# Nanobody substitutions against an Imm26 family immunity protein

Target, an Imm26 family immunity protein from Alphaproteobacteria: MGIKVSVGDVFLLPLDANKWTIGQLVSEWESELYVCVFDKMVETNVIDVRELDFLNLALLALTLDAKIFHGSGPIIGNYTGNISAIPQPAFKVRQSGVIYIESRDRSLTRIATQTELEVLRNRTISSPAVVEKAAQSYFGFRDWSPSFDKFSSEYAYRTCNFLHTKH

Starting nanobody, numbered sequentially along the chain: QVQLQESGGGLVQPGGSLRLSCAASGTSISYINIGWYRQAPGKERELVASITLSGNINYAESVEGRFTISRDNVKNTLYLQMNSLKPEDTAMYYCRDIKHGSWGQGTQVTVSS

A model of the two together, with the target as the first chain:
């Protein structure tokens, strides 16, 4: 049974016994969620969400319905003050033999330029379990897999202005 | 492509102290998440302490209060100060770039009377 989520919802992701990191829903498109994970480890589930204005990003991910995160860490608040500062990536998509660039939420699209094609990746949606494992790896509780490289914020920063992407 | 070299291990009596060093080359340790791991004979490797880019530090419960992780970005070196050592701290100790983590040869710490 799905729990409705809203942009700005803040949730905990488990790292280890009594240790969590902080995640946030940045934007959504139908069932596709764009979430961030902060470079902050906490040992309590009482968090002042306004602290998010000051935290660095650890990971950025496209994922599915956040209800799976509720089983691992509940929604603990909502905050939108930081959302505009979080970069939202663009992706390439092929339609009828032509390669387009599209915004994170698919609201903007055009034919990709050659320069953009050198950078752009296909859209990849990862399960909440994979995002949780990547967070555990970021903080050293699990070995890093090369498949987690896609969650680096560098790509989002590199492509977020190609379409003037909004969150 | 960071290269990491551990040193500072040795034989010490229970209650004693050691400081392990991890010299880095190839990139600055300020750009990686880095940590200390250990492996005792017959056991799996375990995280001992880690520090992220933003300075978030974590310790295993077994060492909290006794061990201190630190880094010196000028010397490009990670340290583990180990105090109040116990026989169960006996292990091969490794420093590791958490994201790119190949394992080096490590440095042996042996705590016995």
């Amino acid at each position: 049974m799905g729990i409705k989520v809203s942009v700005g919802d803040v949730f905990l992701l488990p790292l280890d016994a009594n240790k969590w990191t902080i995640g946030q829903l940045v934007s959504e498109w139908e069932s596709e969620l764009y979430v961030c994970v902060f470079d902050k480890m906490v040992e309590t589930n009482v968090i002042d969400v306004r602290e998010l204005d000051f935290l660095n990003l650890a990971l950025l991910a496209l994922t599915l319905d956040a209800k799976i995160f509720h089983g691992s860490g509940p929604i603990i608040g909502n905050y939108t003050g930081n959302i505009s500062a979080i970069p939202q990536p663009a992706f390439k998509v092929r339609q009828s033999g032509v390669i387009y660039i599209e915004s994170r939420d698919r609201s903007l699209t055009r034919i990709a330029t050659q320069t953009e094609l050198e950078v752009l990746r296909n859209r990849t949606i990862s399960s909440p379990a994979v995002v949780e494992k990547a967070a555990q790896s970021y903080f050293g509780f699990r070995d890093w897999s090369p498949s987690f490289d896609k969650f680096s914020s560098e790509y989002a920063y590199r492509t977020c202005n190609f379409l003037h992407t909004k969150h | 492509q960071v290269q990491l070299q551990e040193s500072g291990g040795g034989l010490v009596q229970p209650g004693g102290s050691l400081r392990l060093s991890c010299a880095a080359s190839g990139t600055s340790i300020s750009y990686i998440n880095i940590g200390w791991y250990r492996q005792a004979p017959g056991k799996e490797r375990e995280l001992v302490a880690s520090i992220t880019l933003s300075g978030n530090i974590n310790y295993a419960e077994s060492v909290e209060g006794r061990f201190t992780i630190s880094r010196d970005n000028v010397k490009n070196t990670l340290y583990l100060q180990m105090n109040s050592l116990k026989p169960e701290d006996t292990a091969m100790y490794y420093c590791r770039d958490i994201k790119h983590g190949s394992w080096g040869q490590g440095t042996q710490v042996t705590v016995s009377s």

All structures and binding outcomes here are predictions from modelled interfaces, not measurements.

## 1. p.Asn33Ser + p.Ser50Ala

What do smaller side chains in CDR1 and CDR2 do?

Result: The pair is predicted to be harmful. In the reference (the best design so far), binder Asn33 rests against target Tyr138 and hydrogen-bonds to its backbone, while Ser50 bonds to the backbone of target Phe139. The mutant cannot be placed reliably. Serine may fall short and alanine has no hydroxyl, so either could be responsible.

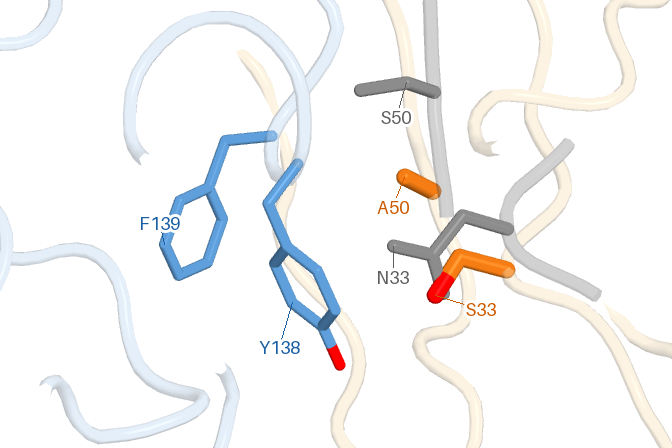
p.Asn33Ser + p.Ser50Ala near target Tyr138 and Phe139, with old side chains gray, new ones orange and target residues blue. Dashes in these pictures mark polar contacts in a single prediction; the text follows the consensus of the predictions, so the two can differ.

## 2. p.Asn58Val + p.Lys99Gly

How do valine in CDR2 and glycine in CDR3 fare?

Result: A predicted loss. Binder Asn58 hydrogen-bonds to target Lys19 and lies against Met41 and Phe141, while binder Lys99 leans on target Trp144. The new contacts are uncertain, but valine's side chain cannot hydrogen-bond, and glycine offers the tryptophan no side chain at all.

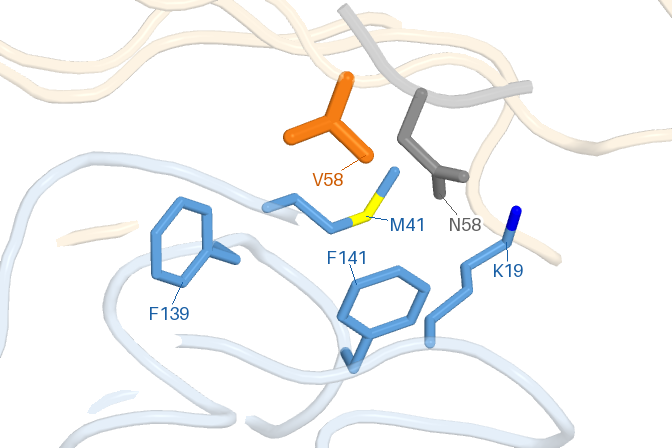
p.Asn58Val beside target Lys19, Met41, Phe139 and Phe141.

## 3. p.Ser54Gly + p.Lys99Phe

What follows from glycine in CDR2 and an aromatic ring in CDR3?

Result: This mutant is predicted to be harmful. Glycine removes the hydroxyl with which binder Ser54 bonds to target Asp39. Phenylalanine could in principle replace lysine against target Trp144, but no dependable binding arrangement emerges, and the two effects cannot be separated.

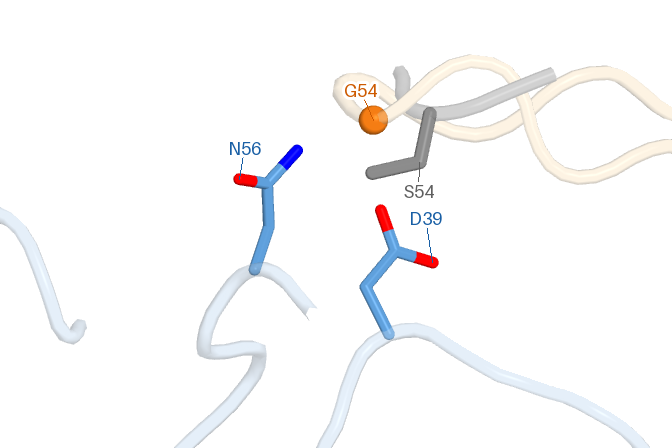
p.Ser54Gly beside target Asp39 and Asn56.

## 4. p.Ser54Arg + p.Arg96Phe

What happens when CDR2 acquires an arginine and CDR3 gives one up?

Result: The predicted loss is large. Binder Arg96 forms a salt bridge with target Asp143, which phenylalanine cannot do. Arginine at 54 complements the charge of target Asp39 but may be too long to replace serine's close hydrogen bond. The mutant's position is unresolved, so both explanations are tentative.

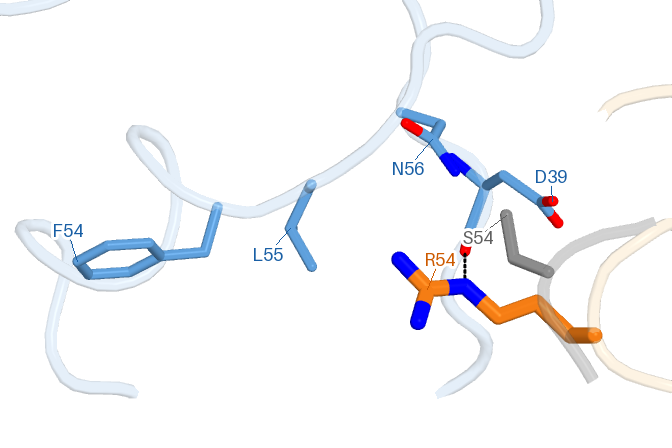
p.Ser54Arg with target Asp39, Phe54, Leu55 and Asn56.

## 5. p.Ser50Val + p.Lys99Tyr

How does the interface take valine in CDR2 with tyrosine in CDR3?

Result: Together they are predicted to be harmful. Valine lacks the hydroxyl that links binder Ser50 to the backbone of target Phe139, as alanine did in mutant 1. Whether tyrosine preserves lysine's contact with target Trp144 is unknown, since the complex is poorly defined.

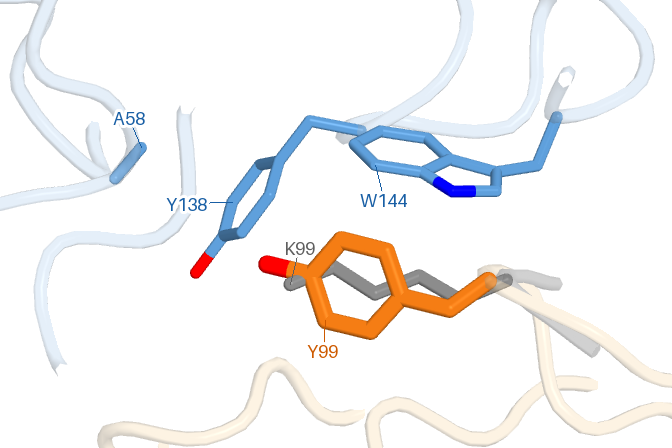
p.Lys99Tyr near target Ala58, Tyr138 and Trp144.

## 6. p.Ile98Lys

What does a positive charge do at this CDR3 position?

Result: This substitution alone brings a large predicted loss. Binder Ile98 sits against target Gly140, where the absence of a side chain lets a nonpolar group approach the backbone. The mutant finds no convincing fit, perhaps because long, flexible lysine matches this surface less well than compact isoleucine.

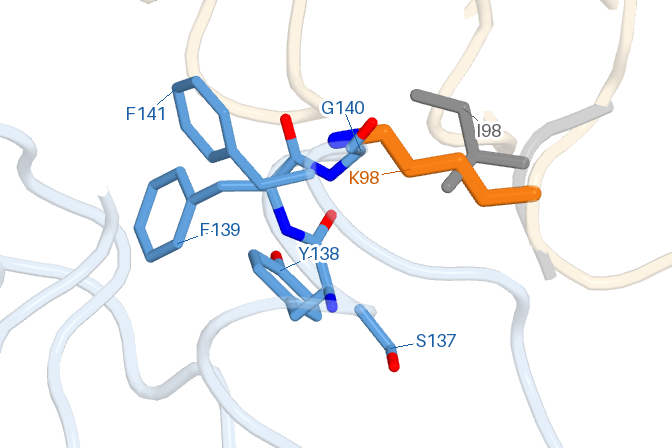
p.Ile98Lys, overlaid on the reference's pose, with target Ser137 through Phe141.

## 7. p.Asn33Asp + p.Ile57Leu

What comes of two shape-conserving substitutions in CDR1 and CDR2?

Result: They are predicted to be very harmful. Binder Ile57 only grazes target Met41, so suspicion falls on Asn33 and its bond to the backbone of target Tyr138. Aspartate adds a negative charge and cannot donate a hydrogen bond as the amide can. Still, the mutant's contacts are unclear and neither substitution is tested alone.

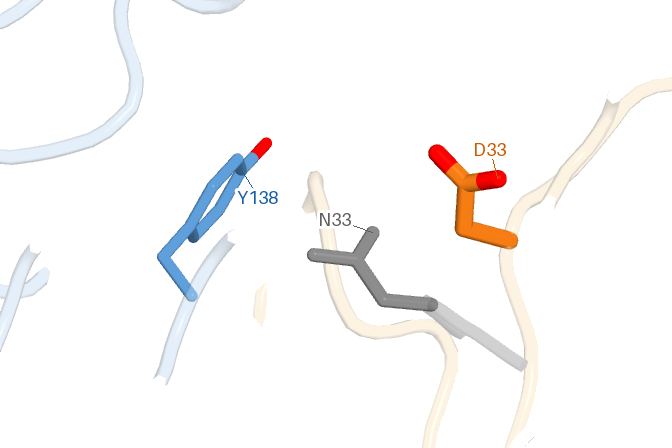
p.Asn33Asp beside target Tyr138.

## 8. p.Asn56Thr

How does a hydroxyl compare with an amide at this CDR2 position?

Result: A predicted gain, and this mutant becomes the reference. Like the asparagine it replaces, binder Thr56 hydrogen-bonds to both the side chain and backbone of target Asp39. It also nestles against target Lys40, Met41 and Phe139. Its branched shape, polar on one side and nonpolar on the other, plausibly adds packing without sacrificing those bonds. Elsewhere, binder Tyr37 loses its bond to the backbone of target Gly140.

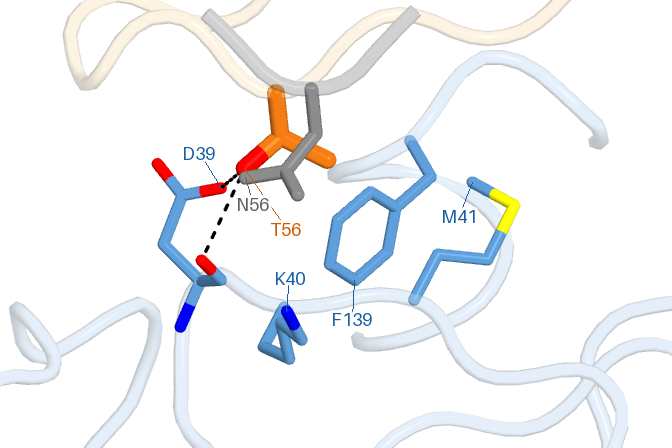
p.Asn56Thr with target Asp39, Lys40, Met41 and Phe139.

## 9. p.Thr52Ala + p.Ser54Lys

With Thr56 in place, what do alanine and lysine do in CDR2?

Result: A large loss is predicted. Binder Thr52 bonds to target Asp39 and fits against it, Tyr138 and Phe139. Binder Ser54 now bonds to both Asp39 and Asn56 of the target. No trustworthy arrangement is found for the mutant. Alanine loses a hydroxyl and some bulk, and lysine's charge evidently does not rescue the pair.

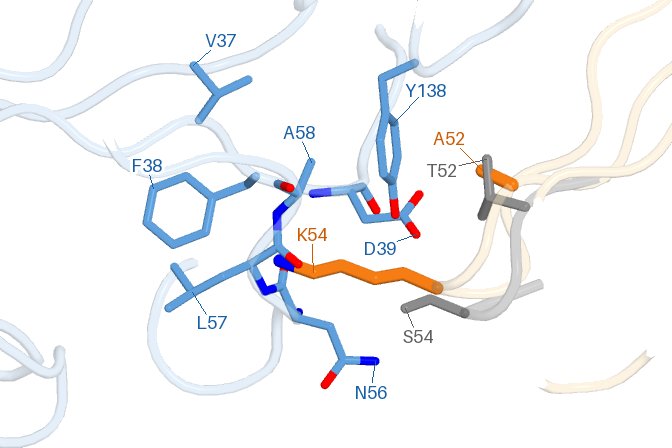
p.Thr52Ala + p.Ser54Lys, overlaid on the reference's pose, near target Asp39, Asn56 and Tyr138.

## 10. p.Arg96Gln + p.Ile98Tyr

How does CDR3 respond to a neutral amide and a larger ring?

Result: The combination is predicted to be very harmful. Binder Gln96 makes no lasting target contact, so the salt bridge to Asp143 is gone. Binder Tyr98 spreads over target Tyr138, Phe139 and Gly140 and bonds to the Tyr138 backbone. The binder's Tyr37 regains its bond, but its Leu47 leaves target Gly140 and its Lys99 leaves target Tyr138. More contacts at one residue need not improve the whole interface.

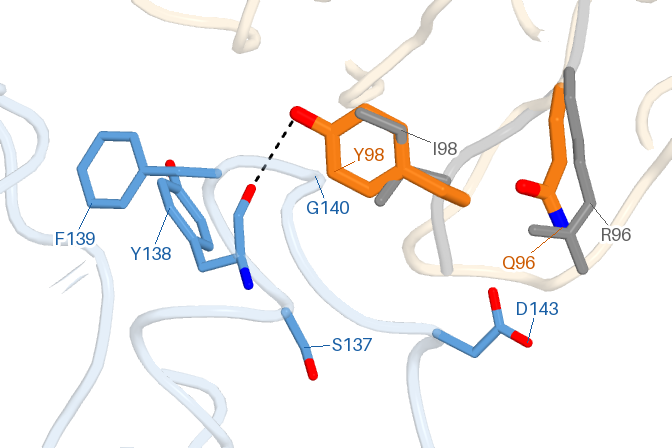
p.Arg96Gln + p.Ile98Tyr with target Ser137 through Gly140 and Asp143.

## 11. p.Ser50Leu + p.Thr52Val

What is the effect of two nonpolar side chains in CDR2?

Result: Here the predicted loss is large. The substitutions remove the binder hydroxyls that bond to the backbone of target Phe139 and to target Asp39, respectively. Valine keeps threonine's shape but not its polarity, and leucine may crowd serine's space. With the mutant's placement in doubt, neither can be singled out.

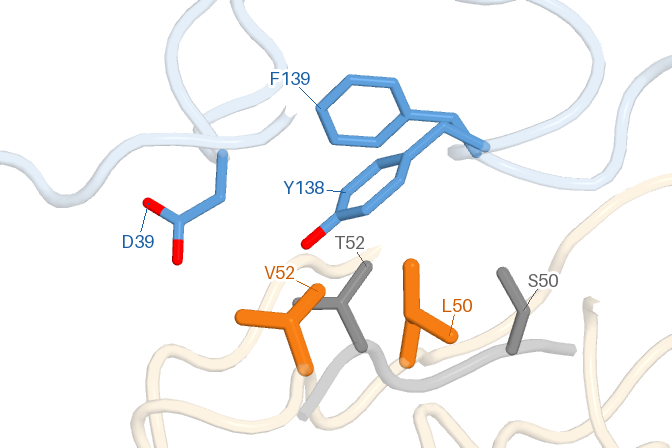
p.Ser50Leu + p.Thr52Val beside target Asp39, Tyr138 and Phe139.

## 12. p.Thr52Gly + p.Ser54Arg

What happens when one CDR2 residue shrinks and another grows?

Result: This pair is predicted to be very harmful. Both original residues hydrogen-bond to target Asp39, and glycine also gives up threonine's packing against target Tyr138 and Phe139. The new geometry is uncertain, but the outcome echoes mutant 9, suggesting that a long cation cannot stand in for two short polar groups.

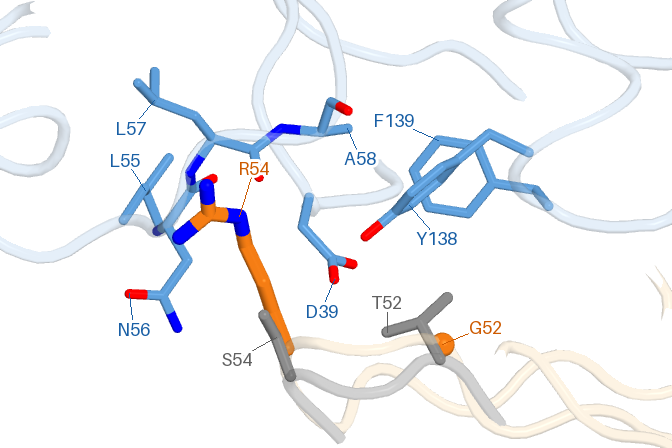
p.Thr52Gly + p.Ser54Arg, overlaid on the reference's pose, near target Asp39, Asn56, Tyr138 and Phe139.

## 13. p.Ile98Tyr

How does this CDR3 tyrosine fare with Arg96 retained?

Result: Again, a large predicted loss. The contacts tyrosine makes in mutant 10 cannot be confirmed here, and the substitution is damaging even with arginine still available to target Asp143. Taken with the lysine result, this suggests that the surface at target Gly140 suits a compact nonpolar side chain.

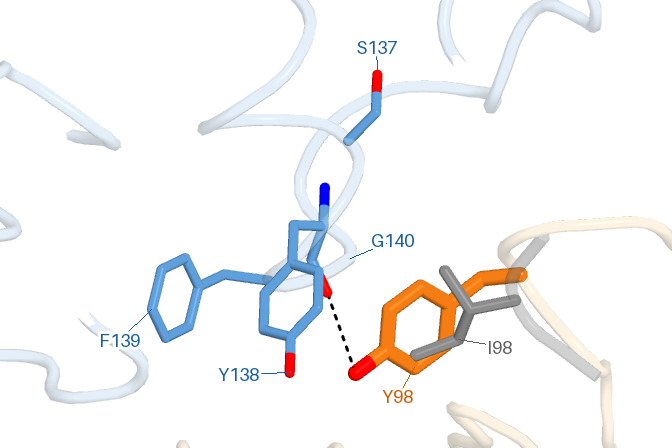
p.Ile98Tyr with target Ser137 through Gly140.

## 14. p.Ser54Asn + p.His100Phe

What do an amide in CDR2 and a nonpolar ring in CDR3 contribute?

Result: They are predicted to be helpful, and both enter the reference. Binder Asn54 keeps the hydrogen bond to target Asp39 and stays against target Asn56, though it no longer bonds to it. Binder Phe100, like histidine, only brushes target Asp149. Binder Tyr37 recovers its bond to the Gly140 backbone, while Lys99 slips off target Tyr138. These contacts do not clearly explain the gain or assign it to either substitution.

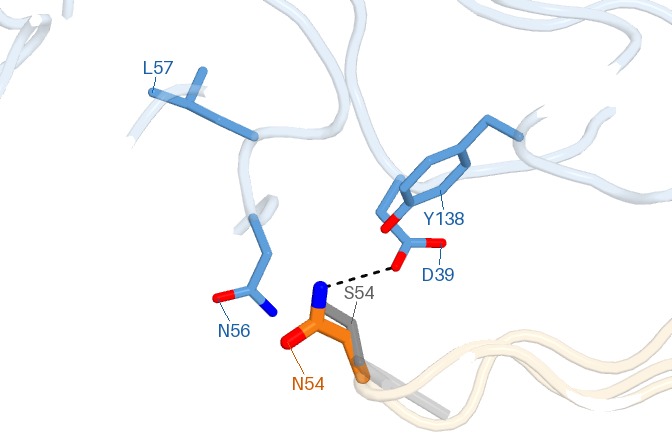
p.Ser54Asn with target Asp39, Asn56, Leu57 and Tyr138.

## 15. p.Lys99Phe + p.Gly101Asn

What results from placing a ring and an amide together in CDR3?

Result: The mutant gives a predicted gain and becomes the reference. Binder Phe99 keeps lysine's contact with target Trp144 and adds Tyr138, a natural setting for an aromatic ring. Binder Asn101 hydrogen-bonds to the Trp144 backbone, where glycine made no stable contact. Either or both may help. Phe99 also appears in mutant 3, whose predicted loss may therefore reflect Gly54 or the different background.

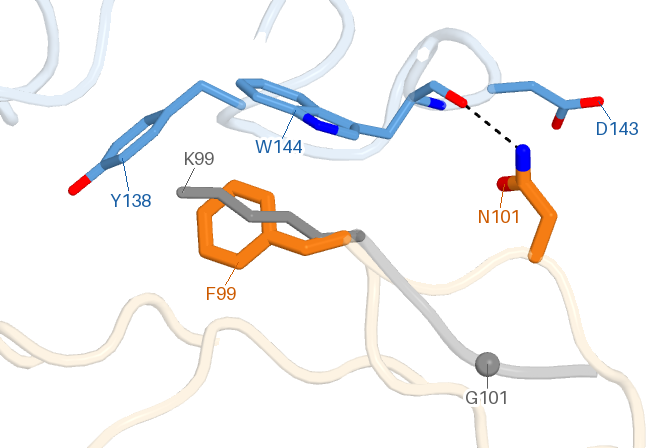
p.Lys99Phe + p.Gly101Asn with target Tyr138, Asp143 and Trp144.

## What this target wants from a binder

The best design carries p.Ser54Asn + p.Asn56Thr + p.Lys99Phe + p.His100Phe + p.Gly101Asn. Its interface is modelled with confidence, and its predicted gain over the start is large.

Final sequence: QVQLQESGGGLVQPGGSLRLSCAASGTSISYINIGWYRQAPGKERELVASITLNGTINYAESVEGRFTISRDNVKNTLYLQMNSLKPEDTAMYYCRDIFFNSWGQGTQVTVSS

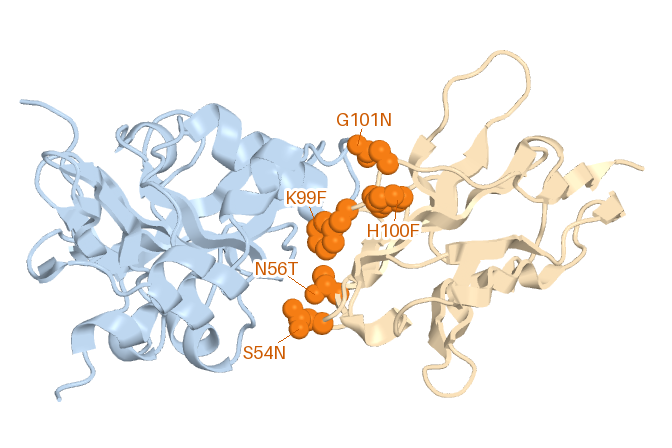
The final complex, with the target pale blue, the binder pale orange and side chains that differ from the start as orange spheres.

The predictions favor short, neutral polar residues around target Asp39: binder Thr52, Asn54 and Thr56 all hydrogen-bond to it. Thr56's extra packing does not persist in the final model, so that explanation for its benefit remains tentative.

Along target Tyr138 to Gly140, they favor backbone hydrogen bonds from binder Asn33, Ser50 and framework Tyr37, with nonpolar Ile98 against Gly140 and framework Leu47 against Gly140 and Phe141. Binder Asn58 and the Tyr59 backbone hold target Lys19. In CDR3, the favored combination is positively charged Arg96 for target Asp143, aromatic Phe99 against Tyr138 and Trp144, and Asn101 for the Trp144 backbone.

The clearest substitutions to avoid are lysine and tyrosine at binder position 98, each predicted to be very harmful alone. Paired substitutions also caution against removing the hydroxyls at 50 and 52, placing glycine or a long cation at 54, replacing Asn33 or Asn58, and neutralizing Arg96.